# Side-chain changes in a nanobody against a bacterial methyltransferase

The starting design is a 125-residue nanobody that sits against bacterial methylated-DNA--protein-cysteine methyltransferase, a DNA repair protein, mainly through its CDR2 and CDR3 loops. Every structure here is a model, and each effect on binding is calculated rather than measured.

Target sequence: MTAMLRLTFACPLGDLLLIATDTHLTGAFFTGQKTIPANAHQLRTGADAALLLEAQAQFEAYFAGRLQVFDLPMAPAGTPFQHDVWRQLCAIPFGERCTYGQITARLGLAREHARAVGTAVGRNPISIAIPCHRVVGADGSLTGYAGGLPRKAALLRLEGHPAQVGARLPMPADPRQAALALAPA

Starting nanobody, numbered sequentially along the chain: QVQLQESGGGLVQAGGSLRLSCAASGRTISNYAMGWFRQAPGKEREFVATITSRRGKAYYTDSVKGRFTISRDNAKNTVYLQMNSLKPDDTAVYYCAADALGFLWRGHYDGVDYWGQGTQVTVSS

The two are predicted to dock like this:
């Protein structure tokens, strides 16, 4: 088992902690995020690790408006159900968004599973690159975000949405449009 | 639908070299992360190497770093694994993998969109 390394760098929304093996990114967390692994700050720094430096460069390019699609090998730890959910999140394009119900439907699940889907969305260990910030309530409410609602709103604004904490986003009415938002380009 | 077909496996002496090819059909692989995995008898399939879709960055498991090189030729719709300084421990069935989302990692998460059927590599002492 390859040892994990960490790298922290400053971004416009605060410090971002990256965690990776030699070959795959496994974590990206904003400082103070509850989901940070308990021993994360004890990991060895990988300041010269090629994968962590590449990941940092892509996050920096994203915040600078120069990158819309992350191109990183990722290995988020989780259950098979969580992985299915996170793959659906990765299919939501930059500048688009989906509801929890739409994600549930794409997984082939009945409506009553939407709470379980929402829980899995909130447990995403790789902020931004697995774009859980692109999932909102059916009424356009931001609902929640592991990095906090102000950061979710800021990420959505960066992606072209008129997002504000406490306000609702305009929501597409067409189910066909929602299905296209989940499909790969 | 993408179909992946590996070739180039075989028997080779320790210290030798072998080049695996993975030809894709059905769709172009230019938007897919591509990778190689291997499985020795009685062991779990393990990650060997990946090359990312857009930036073309390559990553290798420690046991092959410096000896193996993954590359892609989008014009030929093909991915290669150049294997140098082969050791008996490299003996395995080698599988090509493709994933549009980049989730090419060792067996714990089945996020791979397409698998090849495998090609046997045997390294004799």
């Amino acid at each position: 088992m390859t040892a994990m390394l960490r790298l922290t760098f400053a971004c416009p929304l605060g410090d971002l902690l990256l965690i990776a093996t030699d070959t795959h990114l496994t974590g990206a967390f904003f400082t103070g995020q509850k989901t940070i692994p308990a021993n994360a700050h004890q990991l060895r720094t990988g300041a010269d690790a090629a994968l962590l430096l590449e990941a940092q460069a892509q996050f920096e390019a994203y915040f600078a408006g120069r990158l819309q699609v992350f191109d990183l090998p990722m290995a988020p730890a989780g259950t098979p159900f969580q992985h299915d959910v996170w793959r659906q999140l990765c299919a939501i394009p930059f500048g688009e968004r989906c509801t929890y119900g739409q994600i549930t439907a794409r997984l082939g699940l009945a409506r009553e599973h939407a709470r379980a889907v929402g829980t899995a969305v909130g447990r995403n260990p790789i902020s931004i690159a697995i774009p859980c910030h692109r999932v909102v309530g059916a009424d356009g409410s931001l609902t929640g975000y592991a990095g906090g609602l102000p950061r979710k709103a800021a990420l959505l604004r960066l992606e072209g949405h008129p997002a504000q904490v406490g306000a609702r986003l305009p929501m597409p009415a067409d189910p066909r449009q929602a299905a296209l938002a989940l499909a790969p380009a | 639908q993408v179909q992946l077909q590996e070739s180039g496996g075989g028997l080779v002496q320790a210290g030798g070299s072998l080049r695996l090819s993975c030809a894709a059909s059905g769709r172009t692989i230019s938007n897919y992360a591509m990778g190689w995995f291997r499985q020795a008898p009685g062991k779990e399939r393990e990650f060997v190497a990946t090359i990312t879709s857009r930036r073309g960055k390559a990553y290798y498991t420690d046991s092959v770093k410096g000896r193996f090189t993954i590359s892609r030729d989008n014009a030929k719709n093909t991915v290669y694994l150049q294997m140098n300084s082969l050791k008996p421990d490299d003996t395995a069935v080698y599988y090509c993998a493709a994933d549009a989302l980049g989730f090419l990692w060792r067996g714990h998460y089945d996020g791979v969109d397409y698998w090849g059927q495998g090609t046997q590599v045997t390294v004799s002492s």

In CDR2, Thr52 through Arg55 hydrogen-bond to the target's loop residue Asp71, and Arg55 forms a salt bridge with its helical Glu54. CDR3 runs along the target's Met74 and Ala75 and reaches His83, Arg87 and Cys90 on a helix. The framework meets the target's Asp22, Thr23 and His24. Each step is compared with the current lead, initially this design.

## 1. S53N

S53N, in CDR2, is computed to be strongly unfavorable. Ser53 hydrogen-bonds to the target's Asp71 through both backbone and side chain, whereas asparagine keeps only the backbone bond. The binder's Phe103 also loses contact with the target's Cys90. The amide may fit poorly here, giving up the hydroxyl's bond and offering nothing in return. The starting design remains the current lead.

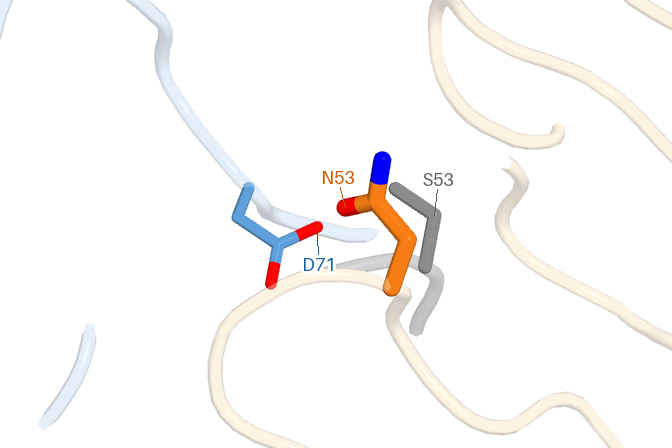
S53N beside the target's Asp71, with the old side chain in gray, the new one in orange and the target in blue. In every panel, a dashed line is a polar contact in that particular model; a bond that most other predictions lack is treated as absent in the text.

## 2. A100R

With A100R in CDR3, the nanobody is more likely to bind, by the model. Ala100 has no persistent contact with the target, and arginine merely brings a positive charge near the target's Arg87, which would ordinarily repel it. The contacts do not explain the gain. A100R enters the current lead.

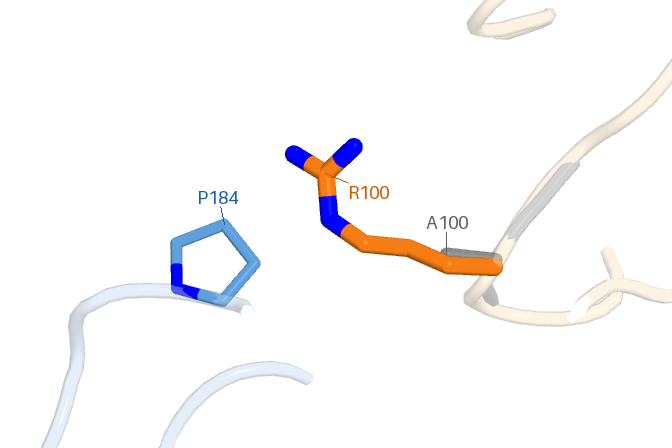
A100R, shown with the target's Pro184.

## 3. K57I

The CDR2 mutation K57I is computed to be unfavorable. Both lysine and isoleucine rest against the target's Glu54, but only lysine complements its charge. The binder's Arg55 also loses its packing against the target's Gln58 and Asp71, while its His108 gains a hydrogen bond to the target's His83. Removing a positive charge from an acidic patch plausibly outweighs that gain, and Lys57 stays.

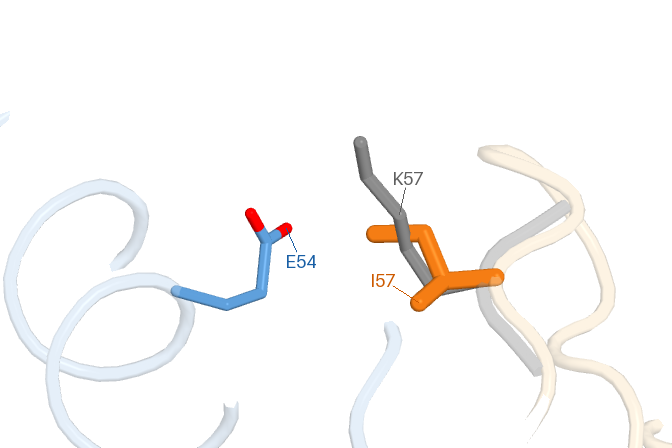
K57I next to the target's Glu54.

## 4. R54P

R54P makes the nanobody much less likely to bind, by the model. In CDR2, Arg54 lies against the target's Val69 and Asp71 and hydrogen-bonds to Asp71 through its backbone. The proline variant cannot be placed reliably, so its contacts are unknown. Proline lacks a backbone NH and restricts the chain's shape, either of which could upset the loop's hold on Asp71. The mutation is discarded.

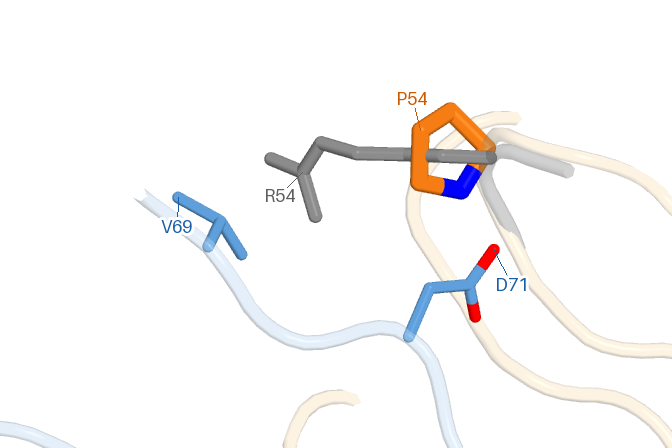
R54P with the target's Val69 and Asp71.

## 5. R55I

At the next CDR2 position, R55I is computed to be unfavorable. Arg55 reaches the target's Glu54, Gln58 and Asp71, forming a salt bridge with Glu54. Isoleucine retains only the packing and backbone bond at Asp71. The binder's Lys57 takes over the salt bridge, but apparently cannot replace a long, charged side chain that spans the target's loop and helix. Arg55 is kept.

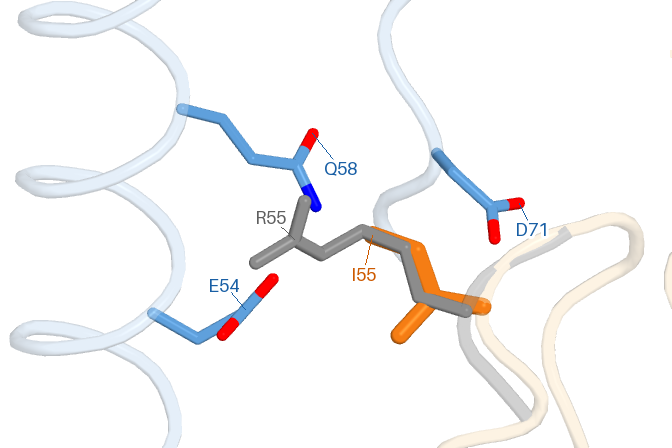
R55I among the target's Glu54, Gln58 and Asp71.

## 6. G102L

By the model, G102L in CDR3 leaves the design less likely to bind. In the current lead, Gly102 only grazes the target's Leu72, Pro73 and Met74. Leucine touches the target's Asp71 and makes a main-chain hydrogen bond with Met74. The binder's Phe103 gains contact with the target's Trp86, and its Arg100 moves away from the target's Arg87. These apparently helpful changes do not explain the result, although a side chain here may crowd or strain the loop. Glycine stays.

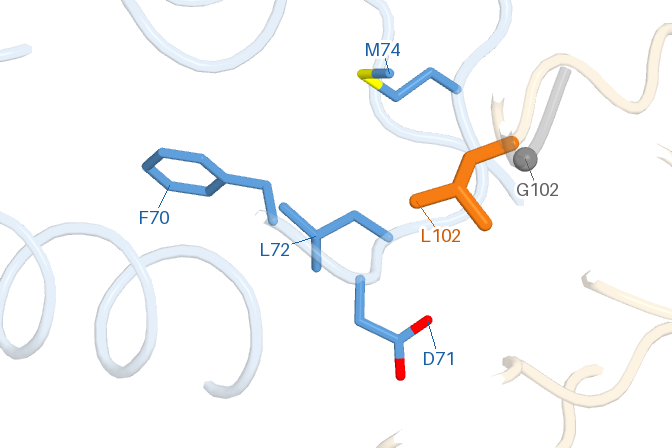
G102L alongside the target's Phe70, Asp71, Leu72 and Met74.

## 7. R54L

R54L is computed to be unfavorable. Leucine preserves this CDR2 position's contacts with the target's Val69 and Asp71, including the backbone bond. However, the binder's Arg55 no longer rests against Asp71, and its Arg100 leaves the vicinity of the target's Arg87. One reading is that a positive charge suits the surroundings of Asp71, an advantage that neither leucine nor proline supplies. The current lead is unchanged.

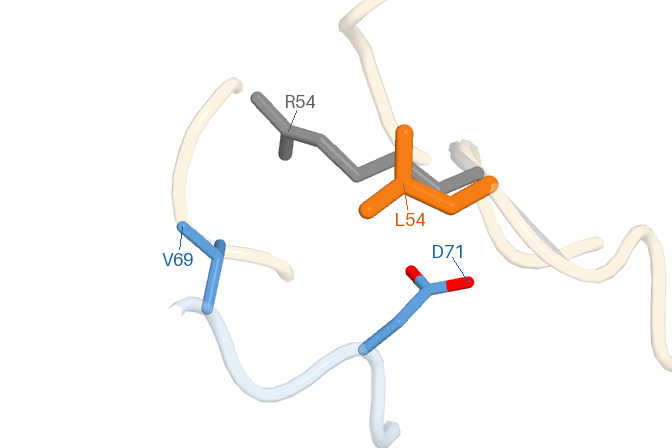
R54L with the target's Val69 and Asp71.

## 8. R27S

R27S, in CDR1, is computed to be essentially neutral. Neither arginine nor serine makes lasting contact with the target, consistent with a position outside the interface. The current lead retains Arg27.

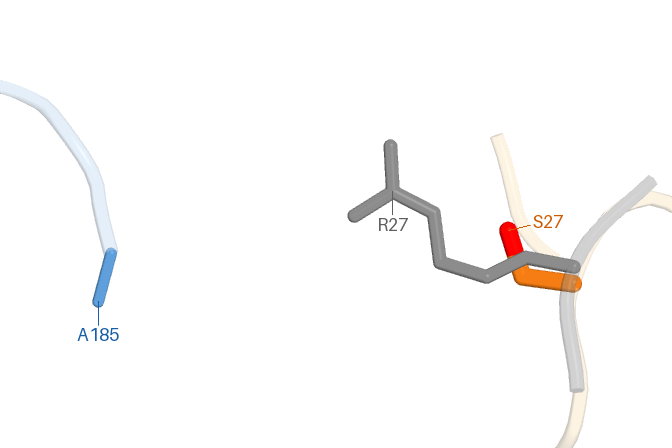
R27S, shown with the target's Ala185.

## 9. R54L+F103V

The combination R54L+F103V is much less likely to bind, by the model. Leu54 again preserves the CDR2 contacts, and the binder's Arg100 again moves away from the target's Arg87. In CDR3, Phe103 spans the target's Met74, Pro76, Arg87 and Cys90, whereas valine reaches only Met74. Because R54L alone carries a smaller penalty, the additional loss probably comes from underfilling the space between the target's loop and helix. Neither mutation is kept.

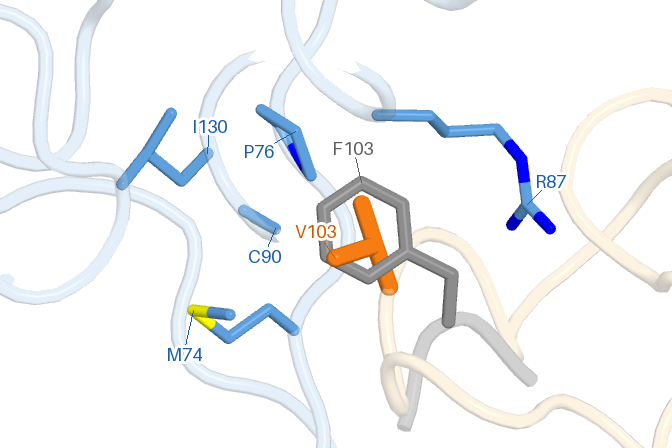
F103V among the target's Met74, Pro76, Arg87, Cys90 and Ile130.

## 10. L101D+W105F

L101D+W105F, both in CDR3, is computed to be favorable. Leu101 touches the target's Arg87 and Cys90, while aspartate touches only Cys90. Trp105 contacts the target's Ala75 and His83, and phenylalanine adds His24 and Pro76. The binder's Arg100 also ceases to lie near Arg87. The smaller ring may seat better, and an acid may suit the neighborhood of Arg87, but the two effects cannot be separated. Both mutations join A100R in the current lead.

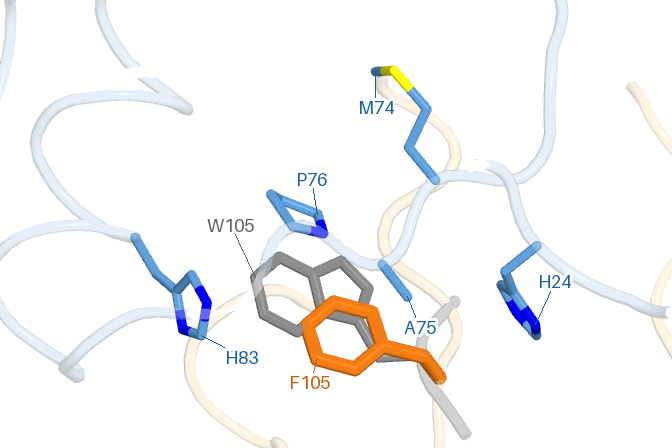
W105F with the target's His24, Met74, Ala75, Pro76 and His83.

## 11. V112S

The model finds the nanobody more likely to bind with V112S in CDR3. Val112 only brushes the target's Arg87, whereas serine settles against it. The binder's Asp101 and Asp110 now also form salt bridges with Arg87. A small polar residue may let the loop close around the arginine, so the benefit could be largely indirect. V112S is added to the current lead.

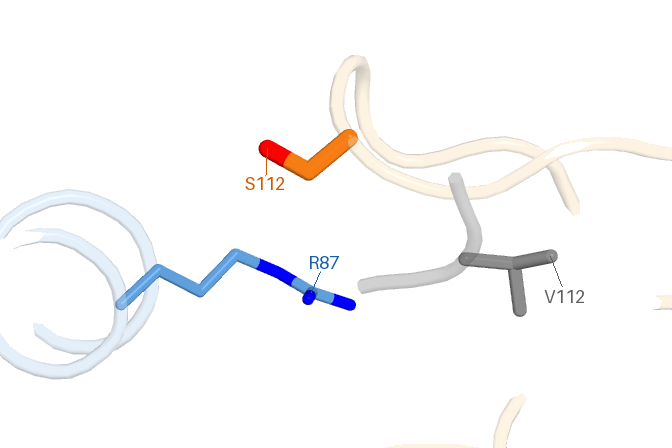
V112S near the target's Arg87, with the old binder superimposed on the new pose.

## 12. G102L+F105L

Together, the CDR3 mutations G102L+F105L are computed to be strongly unfavorable. Leu102 touches the target's Pro73 but lacks the main-chain bond that Gly102 now makes with its Met74. Leu105 gives up all of phenylalanine's contacts, with the target's His24, Ala75, Pro76 and His83.

Elsewhere, the binder's Leu104 loses its backbone bond to His24, and its Thr52 stops packing against the target's Asp71 and Leu72. New contacts from the binder's Tyr109 and Ser112 to the target's Arg87 do not compensate. The loop appears to be dislodged, but G102L was tested alone only in an earlier design, so each mutation's share is uncertain. Both are dropped.

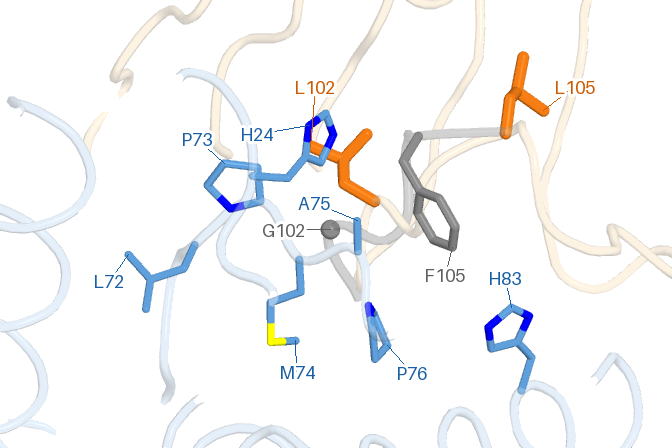
G102L+F105L with the target's His24, Leu72 through Pro76, and His83.

## 13. S53K+D110Y

S53K+D110Y leaves the nanobody about as likely to bind, by the model. In CDR2, Lys53 keeps the backbone bond to the target's Asp71 and replaces serine's side-chain bond with packing. In CDR3, Tyr110 trades aspartate's salt bridge with the target's Arg87 for contact with its Pro80. The binder's Asp101 also loses its salt bridge, and its Thr52 loses both the bond to Asp71 and contact with the target's Leu72.

Lysine's charge may compensate near Asp71 as asparagine cannot, or opposing effects of the two mutations may cancel. Either way, the serine hydroxyl does not seem indispensable. Neither mutation is carried forward.

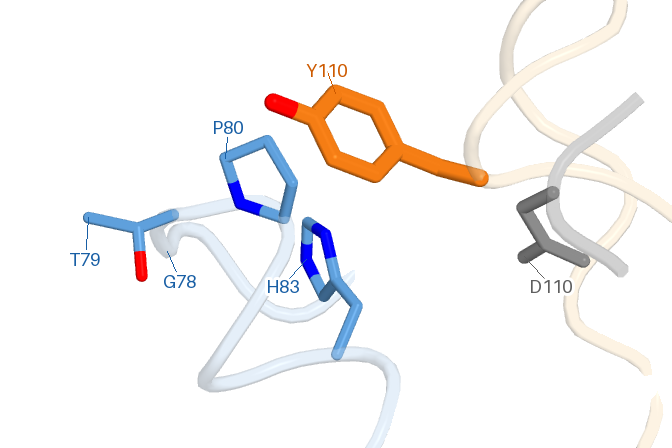
D110Y near the target's Gly78, Thr79, Pro80 and His83, with the old binder superimposed on the new pose.

## 14. G102I

For G102I, the computed effect is strongly unfavorable. Isoleucine touches the target's Asp71 but loses glycine's main-chain bond with its Met74. The binder's Thr52 separates from the target's Leu72, and its Asp110 loses the salt bridge with the target's Arg87. A side chain branched so close to the backbone probably hinders the close approach of CDR3. Gly102 remains.

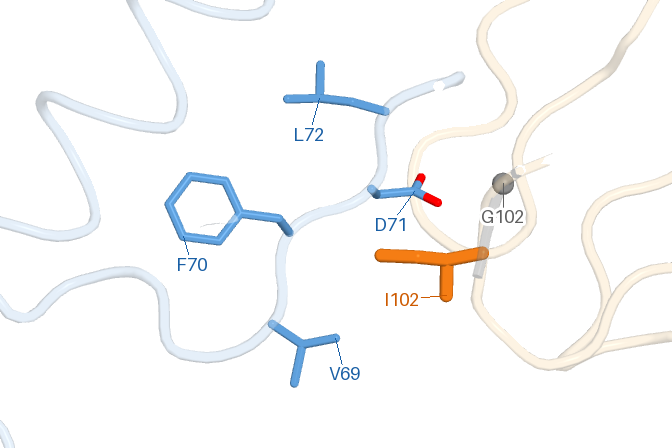
G102I beside the target's Val69, Phe70, Asp71 and Leu72.

## 15. G102D

G102D renders the nanobody far less likely to bind, by the model. Aspartate retains the main-chain bond with the target's Met74 and touches its Leu72, but places a negative charge near its Asp71. In CDR2, Thr52 loses contact with Leu72, and Arg55 and Lys57 stop packing against the target's Glu54. Repulsion may add to the crowding suspected for leucine and isoleucine, and preserving the bond is evidently not enough. The current lead keeps glycine.

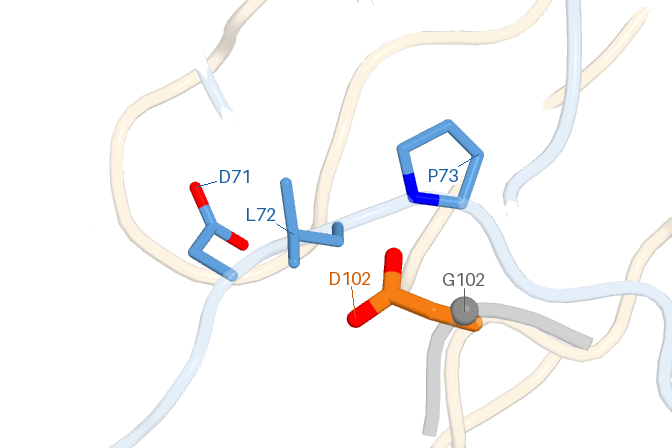
G102D with the target's Asp71, Leu72 and Pro73.

## The final design

The best design overall is that of step 11, carrying A100R+L101D+W105F+V112S, all in CDR3. By the model, it is far more likely to bind than the starting design, and its interface is predicted with confidence.

Final sequence: QVQLQESGGGLVQAGGSLRLSCAASGRTISNYAMGWFRQAPGKEREFVATITSRRGKAYYTDSVKGRFTISRDNAKNTVYLQMNSLKPDDTAVYYCAADRDGFLFRGHYDGSDYWGQGTQVTVSS

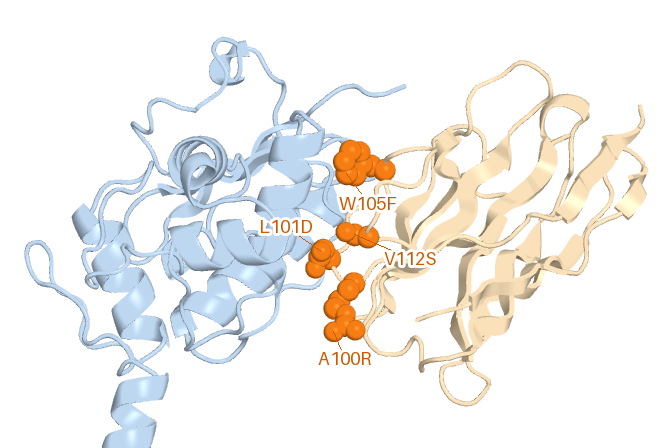
The final complex, with the target in pale blue, the binder in pale orange and the side chains that differ from the start as orange spheres.

## What the target asks of a binder

At the target's Asp71 and Glu54, the predictions favor a CDR2 that offers backbone hydrogen bonds and long, positive side chains: Arg54, Arg55 and Lys57. Serine suits position 53, with lysine tolerated in one combination.

Along the target's Met74, they favor glycine at binder position 102, followed by a large aromatic ring at 103 that reaches across to the target's Arg87 and Cys90. Phenylalanine at 105 covers the target's His24, Ala75, Pro76 and His83. Around the target's Arg87, the preferred arrangement is the binder's Asp99, Asp101 and Asp110 with a small polar Ser112, although no step isolates the value of any one acid. The binder's Arg100 is also favored, for reasons the contacts leave open.

The predictions argue against asparagine at binder position 53, proline at 54, and aliphatic replacements for the positive CDR2 residues. They also disfavor every side chain tried at 102 and, on the evidence of paired mutations, aliphatic residues in place of the rings at 103 and 105.